Client: An aspartate on a target loop sits among three arginines of my 63-residue minibinder. The target is PyrR from Bacteroidota, the bifunctional pyr operon transcriptional regulator/uracil phosphoribosyltransferase.

Target sequence: MKKGREIMSPVRFGLTLRRLKEQLIEDFGENEEVCLIGIQPRGTILMKHILQLIDTEKVKFKIFEGHLDITFYRDDFRRREKMLMPDYNKMDFLIEGRDVVLIDDVLYTGRTIQAALNALQHYGRPATIKLMTLIDRRFNRHLPIQCDYKGMEVDAVDNAYVQVNWGAAKDHQVLLFDSKPEK

Starting binder: PKITPEQIAEIERLLVYLLAKDGSNEFARRRFIEARRAGDNDALFFWLHLLRRYAARVRRREQ

Folding the sequences together gives this model.
Amino acid sequence: MKKGREIMSPVRFGLTLRRLKEQLIEDFGENEEVCLIGIQPRGTILMKHILQLIDTEKVKFKIFEGHLDITFYRDDFRRREKMLMPDYNKMDFLIEGRDVVLIDDVLYTGRTIQAALNALQHYGRPATIKLMTLIDRRFNRHLPIQCDYKGMEVDAVDNAYVQVNWGAAKDHQVLLFDSKPEK
Amino acid sequence: PKITPEQIAEIERLLVYLLAKDGSNEFARRRFIEARRAGDNDALFFWLHLLRRYAARVRRREQ
Repeated sequence: MKKGREIMSPVRFGLTLRRLKEQLIEDFGENEEVCLIGIQPRGTILMKHILQLIDTEKVKFKIFEGHLDITFYRDDFRRREKMLMPDYNKMDFLIEGRDVVLIDDVLYTGRTIQAALNALQHYGRPATIKLMTLIDRRFNRHLPIQCDYKGMEVDAVDNAYVQVNWGAAKDHQVLLFDSKPEK
Repeated sequence: PKITPEQIAEIERLLVYLLAKDGSNEFARRRFIEARRAGDNDALFFWLHLLRRYAARVRRREQ
């Protein structure tokens, strides 16, 4: 197994999370509400860490937290029945007319985001949708999709693999591998 | 299983409740009407469960 190169240290990771949180407060601080929707599983992990940094007693906006599973859109399994099953998505609000921040850990080709946008249509037509990612692999896009809030840009070539490691704060890091580990 | 008339009535009551508490439900109401006209059982259950959860969230906010 090849050892990955650390491109984001635990200290830089923590500072980056705080900056992303501050960008949300700057943009939505005077709003009544915002919807934060994490793409499961890794986008949800990022979202929860951002939420932990927000001091809800100091911000004026209310946060609707949602979790979105796009398995049926990503794998081209068009099984509408499973998409509509109870508790499949952790959504207990509508996004009609609301401001939405969609959250994932790595933006790569944009196909994951396309699938998420399709799934969100079941919950209404938002006033706006913005995208937050920790890592932007900007040169690998297949679609005209970009993030509004990014932690770090990675300009790695084809076959490179970005691994975001979560855990205790001292263990948060981002590793870059020349190729995806075999398994 | 097929959605029952009692469950349809519950959707209608939940829509009224959420309109009163949250100001608007036009998207949900329109989609419910469409699902009912089409006989779309899966969509009707989607709305039943989503509206139940949304109403529960709104109730927790008021406690």

Consultant: Every structure and change in binding here is a prediction, not a measurement. Each mutant is compared with its parent, the best design so far.

Client: Does A43G with R57L favour or disfavour binding?

Consultant: The pair is predicted to disfavour it. In the parent's helix 3, Ala43 has no steady contact, while Arg57 lies against target Phe64 and forms a salt bridge with that loop aspartate, Asp92. The mutant cannot be placed reliably, and the two mutations' effects are not separated.

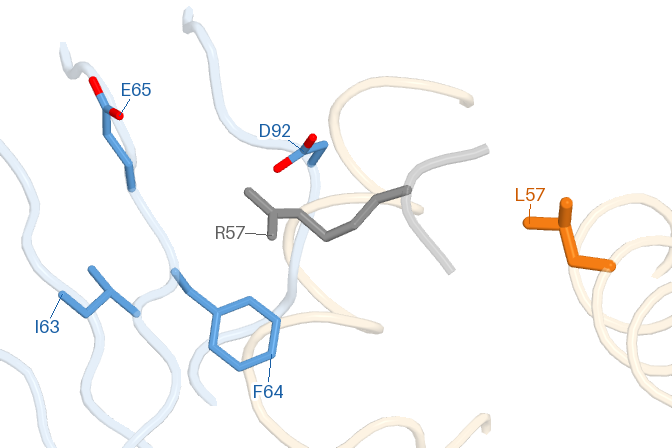
R57L overlaid on the parent's pose, with the old side chain gray, the new one orange and target residues, including Phe64 and Asp92, blue. Only one of the repeated predictions is pictured each time, with dashes for its possible hydrogen bonds; a bond that most other predictions lack is treated as absent in the text.

Client: Is binding preserved in the R57A mutant?

Consultant: No, predicted binding is reduced, with no trustworthy pose. Neither alanine nor leucine can pair with target Asp92, so the position probably needs arginine's charge and reach.

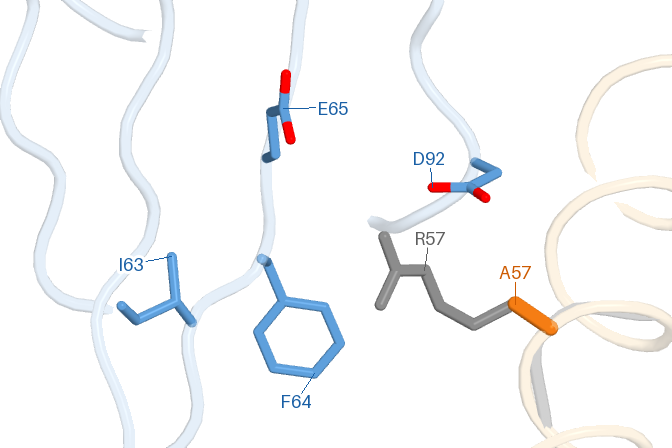
R57A overlaid on the parent's pose, near target Phe64 and Asp92.

Client: Does F27V leave binding better or worse?

Consultant: Worse, by prediction. Phe27, in binder helix 2, rests on target Glu96, Tyr123 and Gly124. The mutant's placement is uncertain, but valine is probably too short to cover that patch.

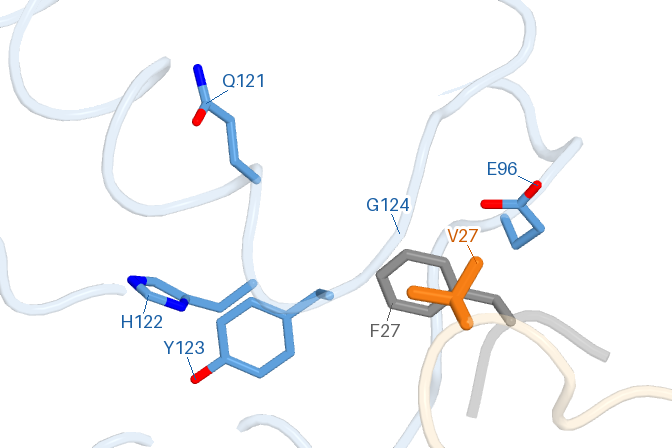
F27V beside target Glu96, Tyr123 and Gly124.

Client: Comment on whether A43Q favours binding or disfavours it.

Consultant: It is predicted to do neither. Glutamine reaches further than alanine but only grazes target Leu84 and His122, apparently too lightly to matter. The starting design remains the parent.

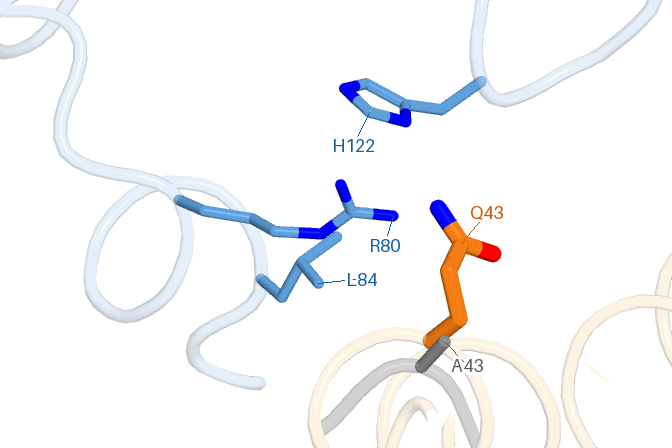
A43Q with target Arg80, Leu84 and His122.

Client: Is binding preserved with R61E?

Consultant: Preserved and greatly improved, the prediction says. Arg61, in binder helix 3, puts a positive charge near target Lys62. Glutamate replaces that likely repulsion with a salt bridge, and this mutant becomes the parent.

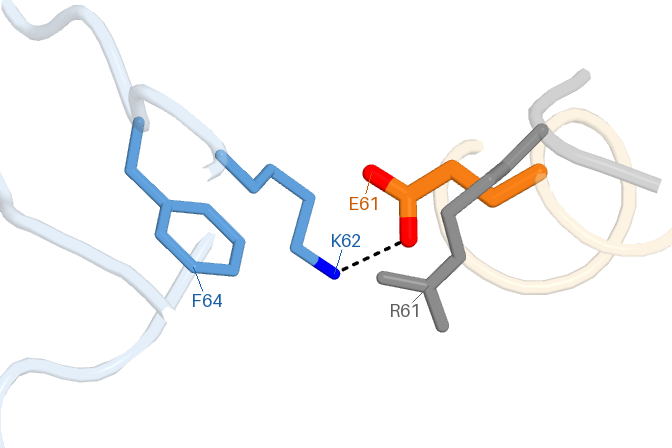
R61E beside target Lys62 and Phe64.

Client: Is W47H better or worse than that parent?

Consultant: Worse in modelled binding. Trp47, in binder helix 3, leans on target Leu94, whereas the smaller, more polar histidine finds no lasting partner. Binder Tyr54 also loses its hydrogen bond to target Arg98. The leucine seems to need a broad nonpolar face, and Trp47 stays.

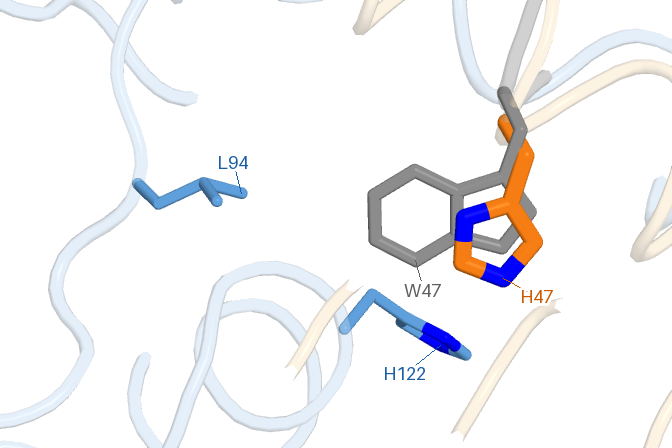
W47H with target Leu94 and His122.

Client: Does S24R favour or disfavour binding?

Consultant: It strongly favours predicted binding. Ser24, in binder helix 2, only brushes target Glu96. Arginine lies along that residue, forms a salt bridge with target Glu33 and hydrogen-bonds to the target's Gly97 backbone. Binder Asn25 also gains contact with target Leu94. These gains apparently outweigh the like charge of nearby target Arg98, and S24R is carried forward.

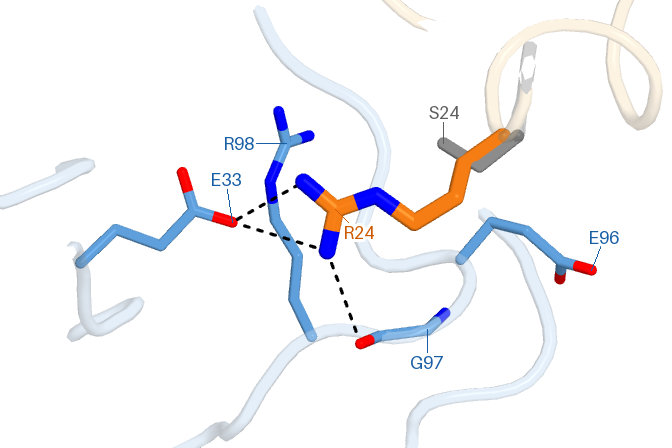
S24R among target Glu33, Glu96, Gly97 and Arg98.

Client: Does the Y54I mutant preserve binding?

Consultant: No, computed binding falls sharply. Tyr54, in binder helix 3, covers target Asp92, Phe93 and Leu94, and with isoleucine no dependable pose emerges. The ring seems important in this parent, which is retained.

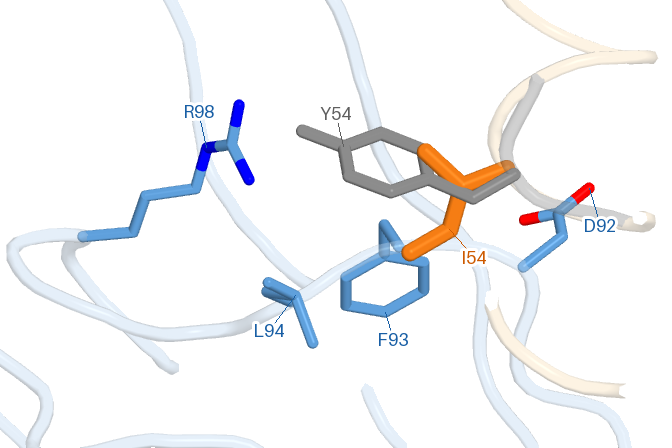
Y54I overlaid on the parent's pose, near target Asp92, Phe93 and Leu94.

Client: Tell me whether R53N leaves binding better or worse.

Consultant: Neither; predicted binding looks about equal. This helix 3 position loses its salt bridge to target Asp87 but still touches Asp92, while binder Phe46 picks up target Met85. The bridge may be worth little. The parent stands.

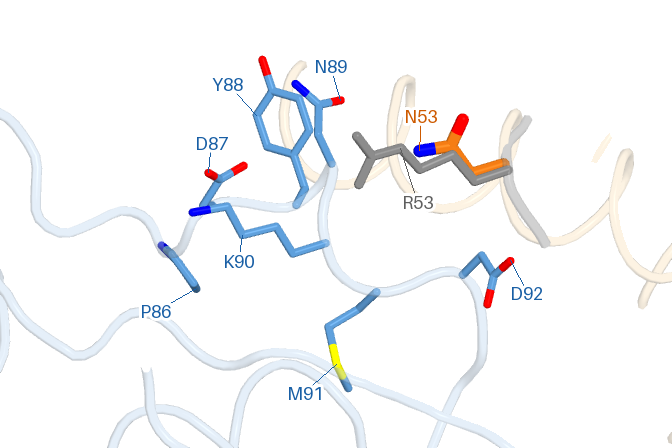
R53N beside the target loop from Pro86 to Asp92.

Client: Does F46Y favour binding or disfavour it?

Consultant: It heavily disfavours predicted binding. Phe46, in binder helix 3, sits against target His122 and Tyr123. Tyrosine adds only a hydroxyl, which may be crowded or buried without a partner, though with no reliable pose that is conjecture.

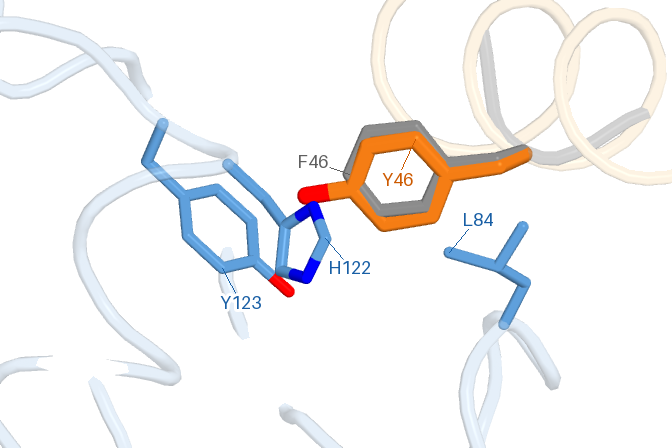
F46Y overlaid on the parent's pose, near target Leu84, His122 and Tyr123.

Client: Is binding preserved with R53D?

Consultant: Yes, essentially preserved in the prediction. Again the bridge to target Asp87 goes and the contact with Asp92 stays. Even reversing the charge is tolerated, which suggests that charge matters little here. The parent keeps Arg53.

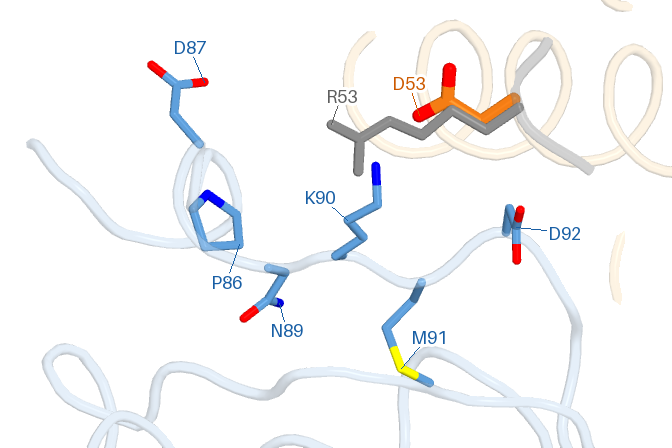
R53D with target Pro86, Asp87 and Asp92.

Client: Do D42P and Y54I together leave binding better or worse?

Consultant: Better, as modelled, and both join the parent. Binder Pro42 touches target Leu84 as aspartate does, and Ile54 keeps tyrosine's contacts with target Asp92, Phe93 and Leu94. Binder Asp40 gains a salt bridge to target Arg80, and binder Phe46 reaches Leu84. Meanwhile binder Asn25 leaves target Leu94, and binder Arg53 loses its bridge to target Asp87.

Since Y54I alone fares far worse on the same parent, D42P appears to make the difference. Proline may steady the start of helix 3, but its effect without Y54I is unknown.

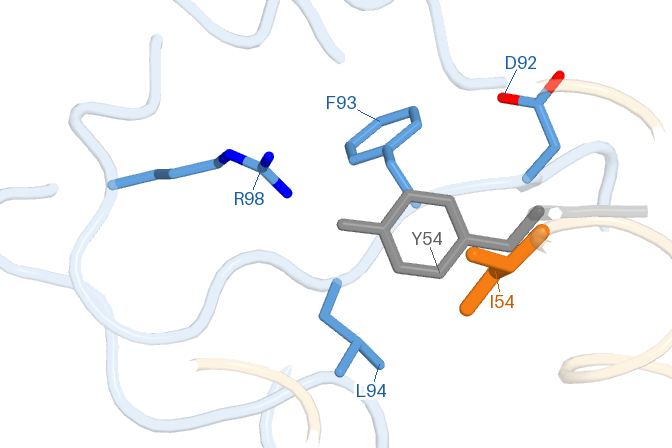
Y54I with target Asp92, Phe93, Leu94 and Arg98.

Client: Comment on whether R30N favours or disfavours binding.

Consultant: It is expected to do neither. Arg30, in binder helix 2, only skims target Glu96, so little seems lost when asparagine falls short. Binder Arg24 gains a hydrogen bond to that glutamate's backbone, without evident net benefit. The parent is unchanged.

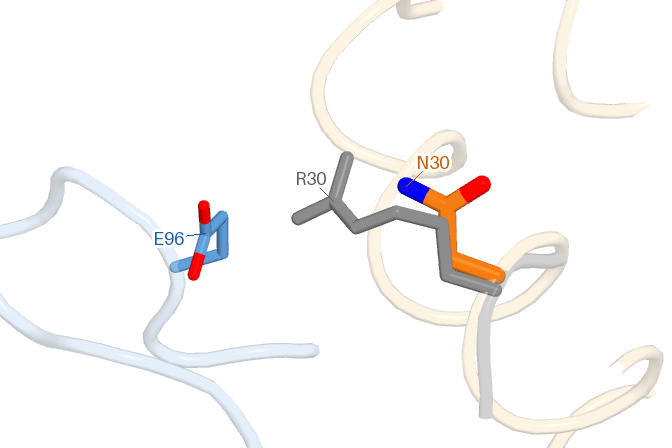
R30N near target Glu96.

Client: Is binding preserved with D22W and I54K?

Consultant: No, it is predicted to be greatly reduced, and no credible pose remains. The mutations remove the salt bridge from Asp22, in a binder loop, to target Arg98, and put a charge where binder Ile54 meets target Phe93 and Leu94. Either or both could be responsible.

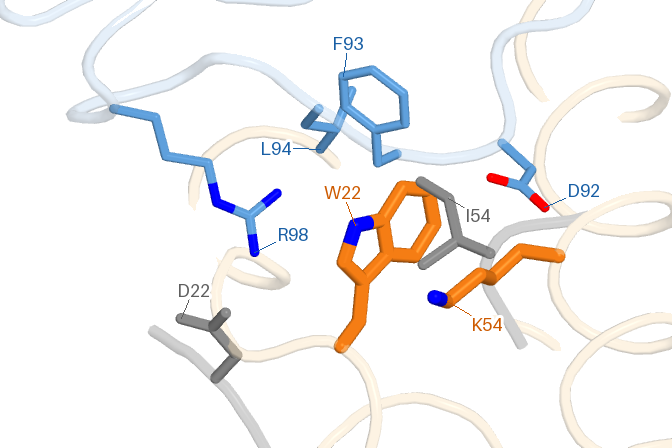
I54K and D22W with target Asp92, Phe93, Leu94 and Arg98.

Client: Is A28W better or worse than the parent?

Consultant: Far worse in computed binding. Ala28, in binder helix 2, hardly reaches target Leu94. Tryptophan contacts target Leu94, His122 and Tyr123, and binder Phe27 also meets Leu94, but binder Trp47 and Ile54 both lose that leucine. The added bulk seems to displace more valuable packing than it supplies.

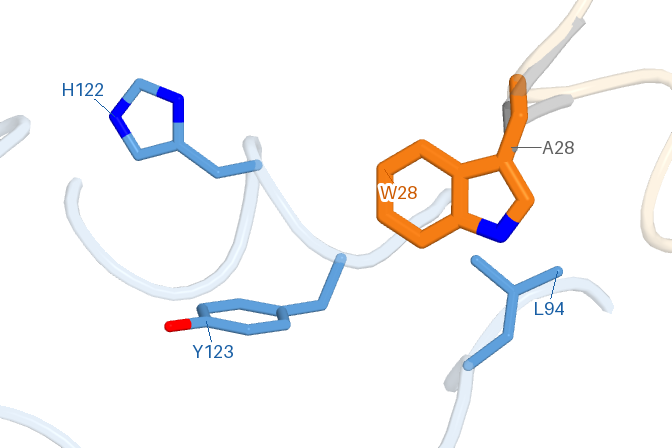
A28W beside target Leu94, His122 and Tyr123.

Client: Does A43Y favour or disfavour binding?

Consultant: Neither, by prediction. Binder Ala43 lightly touches target Arg80 and Leu84. Tyrosine settles against target Leu84 and His122, and binder Arg24 gains a hydrogen bond to the target's Glu96 backbone. The contacts don't explain the lack of benefit, and the parent keeps alanine.

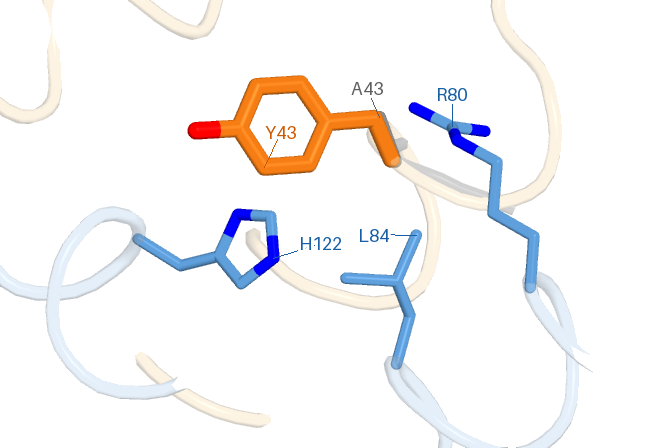
A43Y with target Arg80, Leu84 and His122.

Client: Which design ranks best overall?

Consultant: The one carrying S24R, D42P, Y54I and R61E. Its interface is confidently modelled, and its predicted binding is far better than the starting design's.

Its sequence: PKITPEQIAEIERLLVYLLAKDGRNEFARRRFIEARRAGDNPALFFWLHLLRRIAARVRREEQ

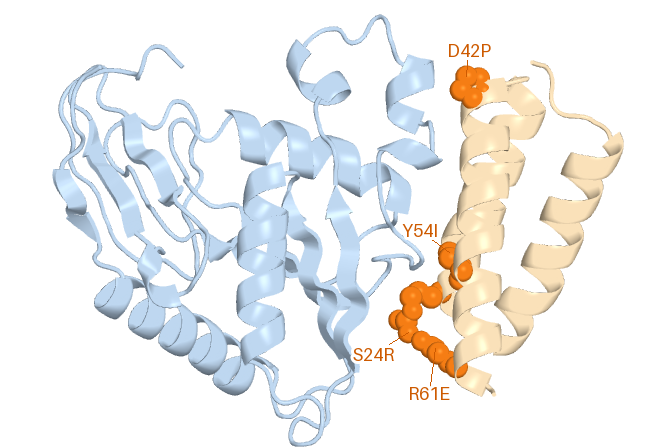
The whole final complex, with the target pale blue, the binder pale orange and side chains that differ from the start as orange spheres.

Client: What does this target want from a binder?

Consultant: The predictions favour a nonpolar centre edged with matched charges. On the binder, that means Phe27, Phe46 and Leu50 around target Tyr123, and Trp47 with a hydrophobic residue at position 54 on target Leu94. Isoleucine serves there when accompanied by Pro42.

Among the charges, they favour binder Arg57 at target Asp92, an acid at binder position 61 facing target Lys62, and arginine at binder position 24 reaching target Glu33. Binder Asp22, Asp40 and Arg60 also form salt bridges, though no mutant isolates their worth. Binder positions 30 and 53 tolerate the replacements tried, and 43 accepts glutamine or tyrosine.

The predictions argue against shrinking binder Phe27, Trp47 or Arg57, adding a hydroxyl to Phe46, crowding position 28, or leaving a positive charge at 61.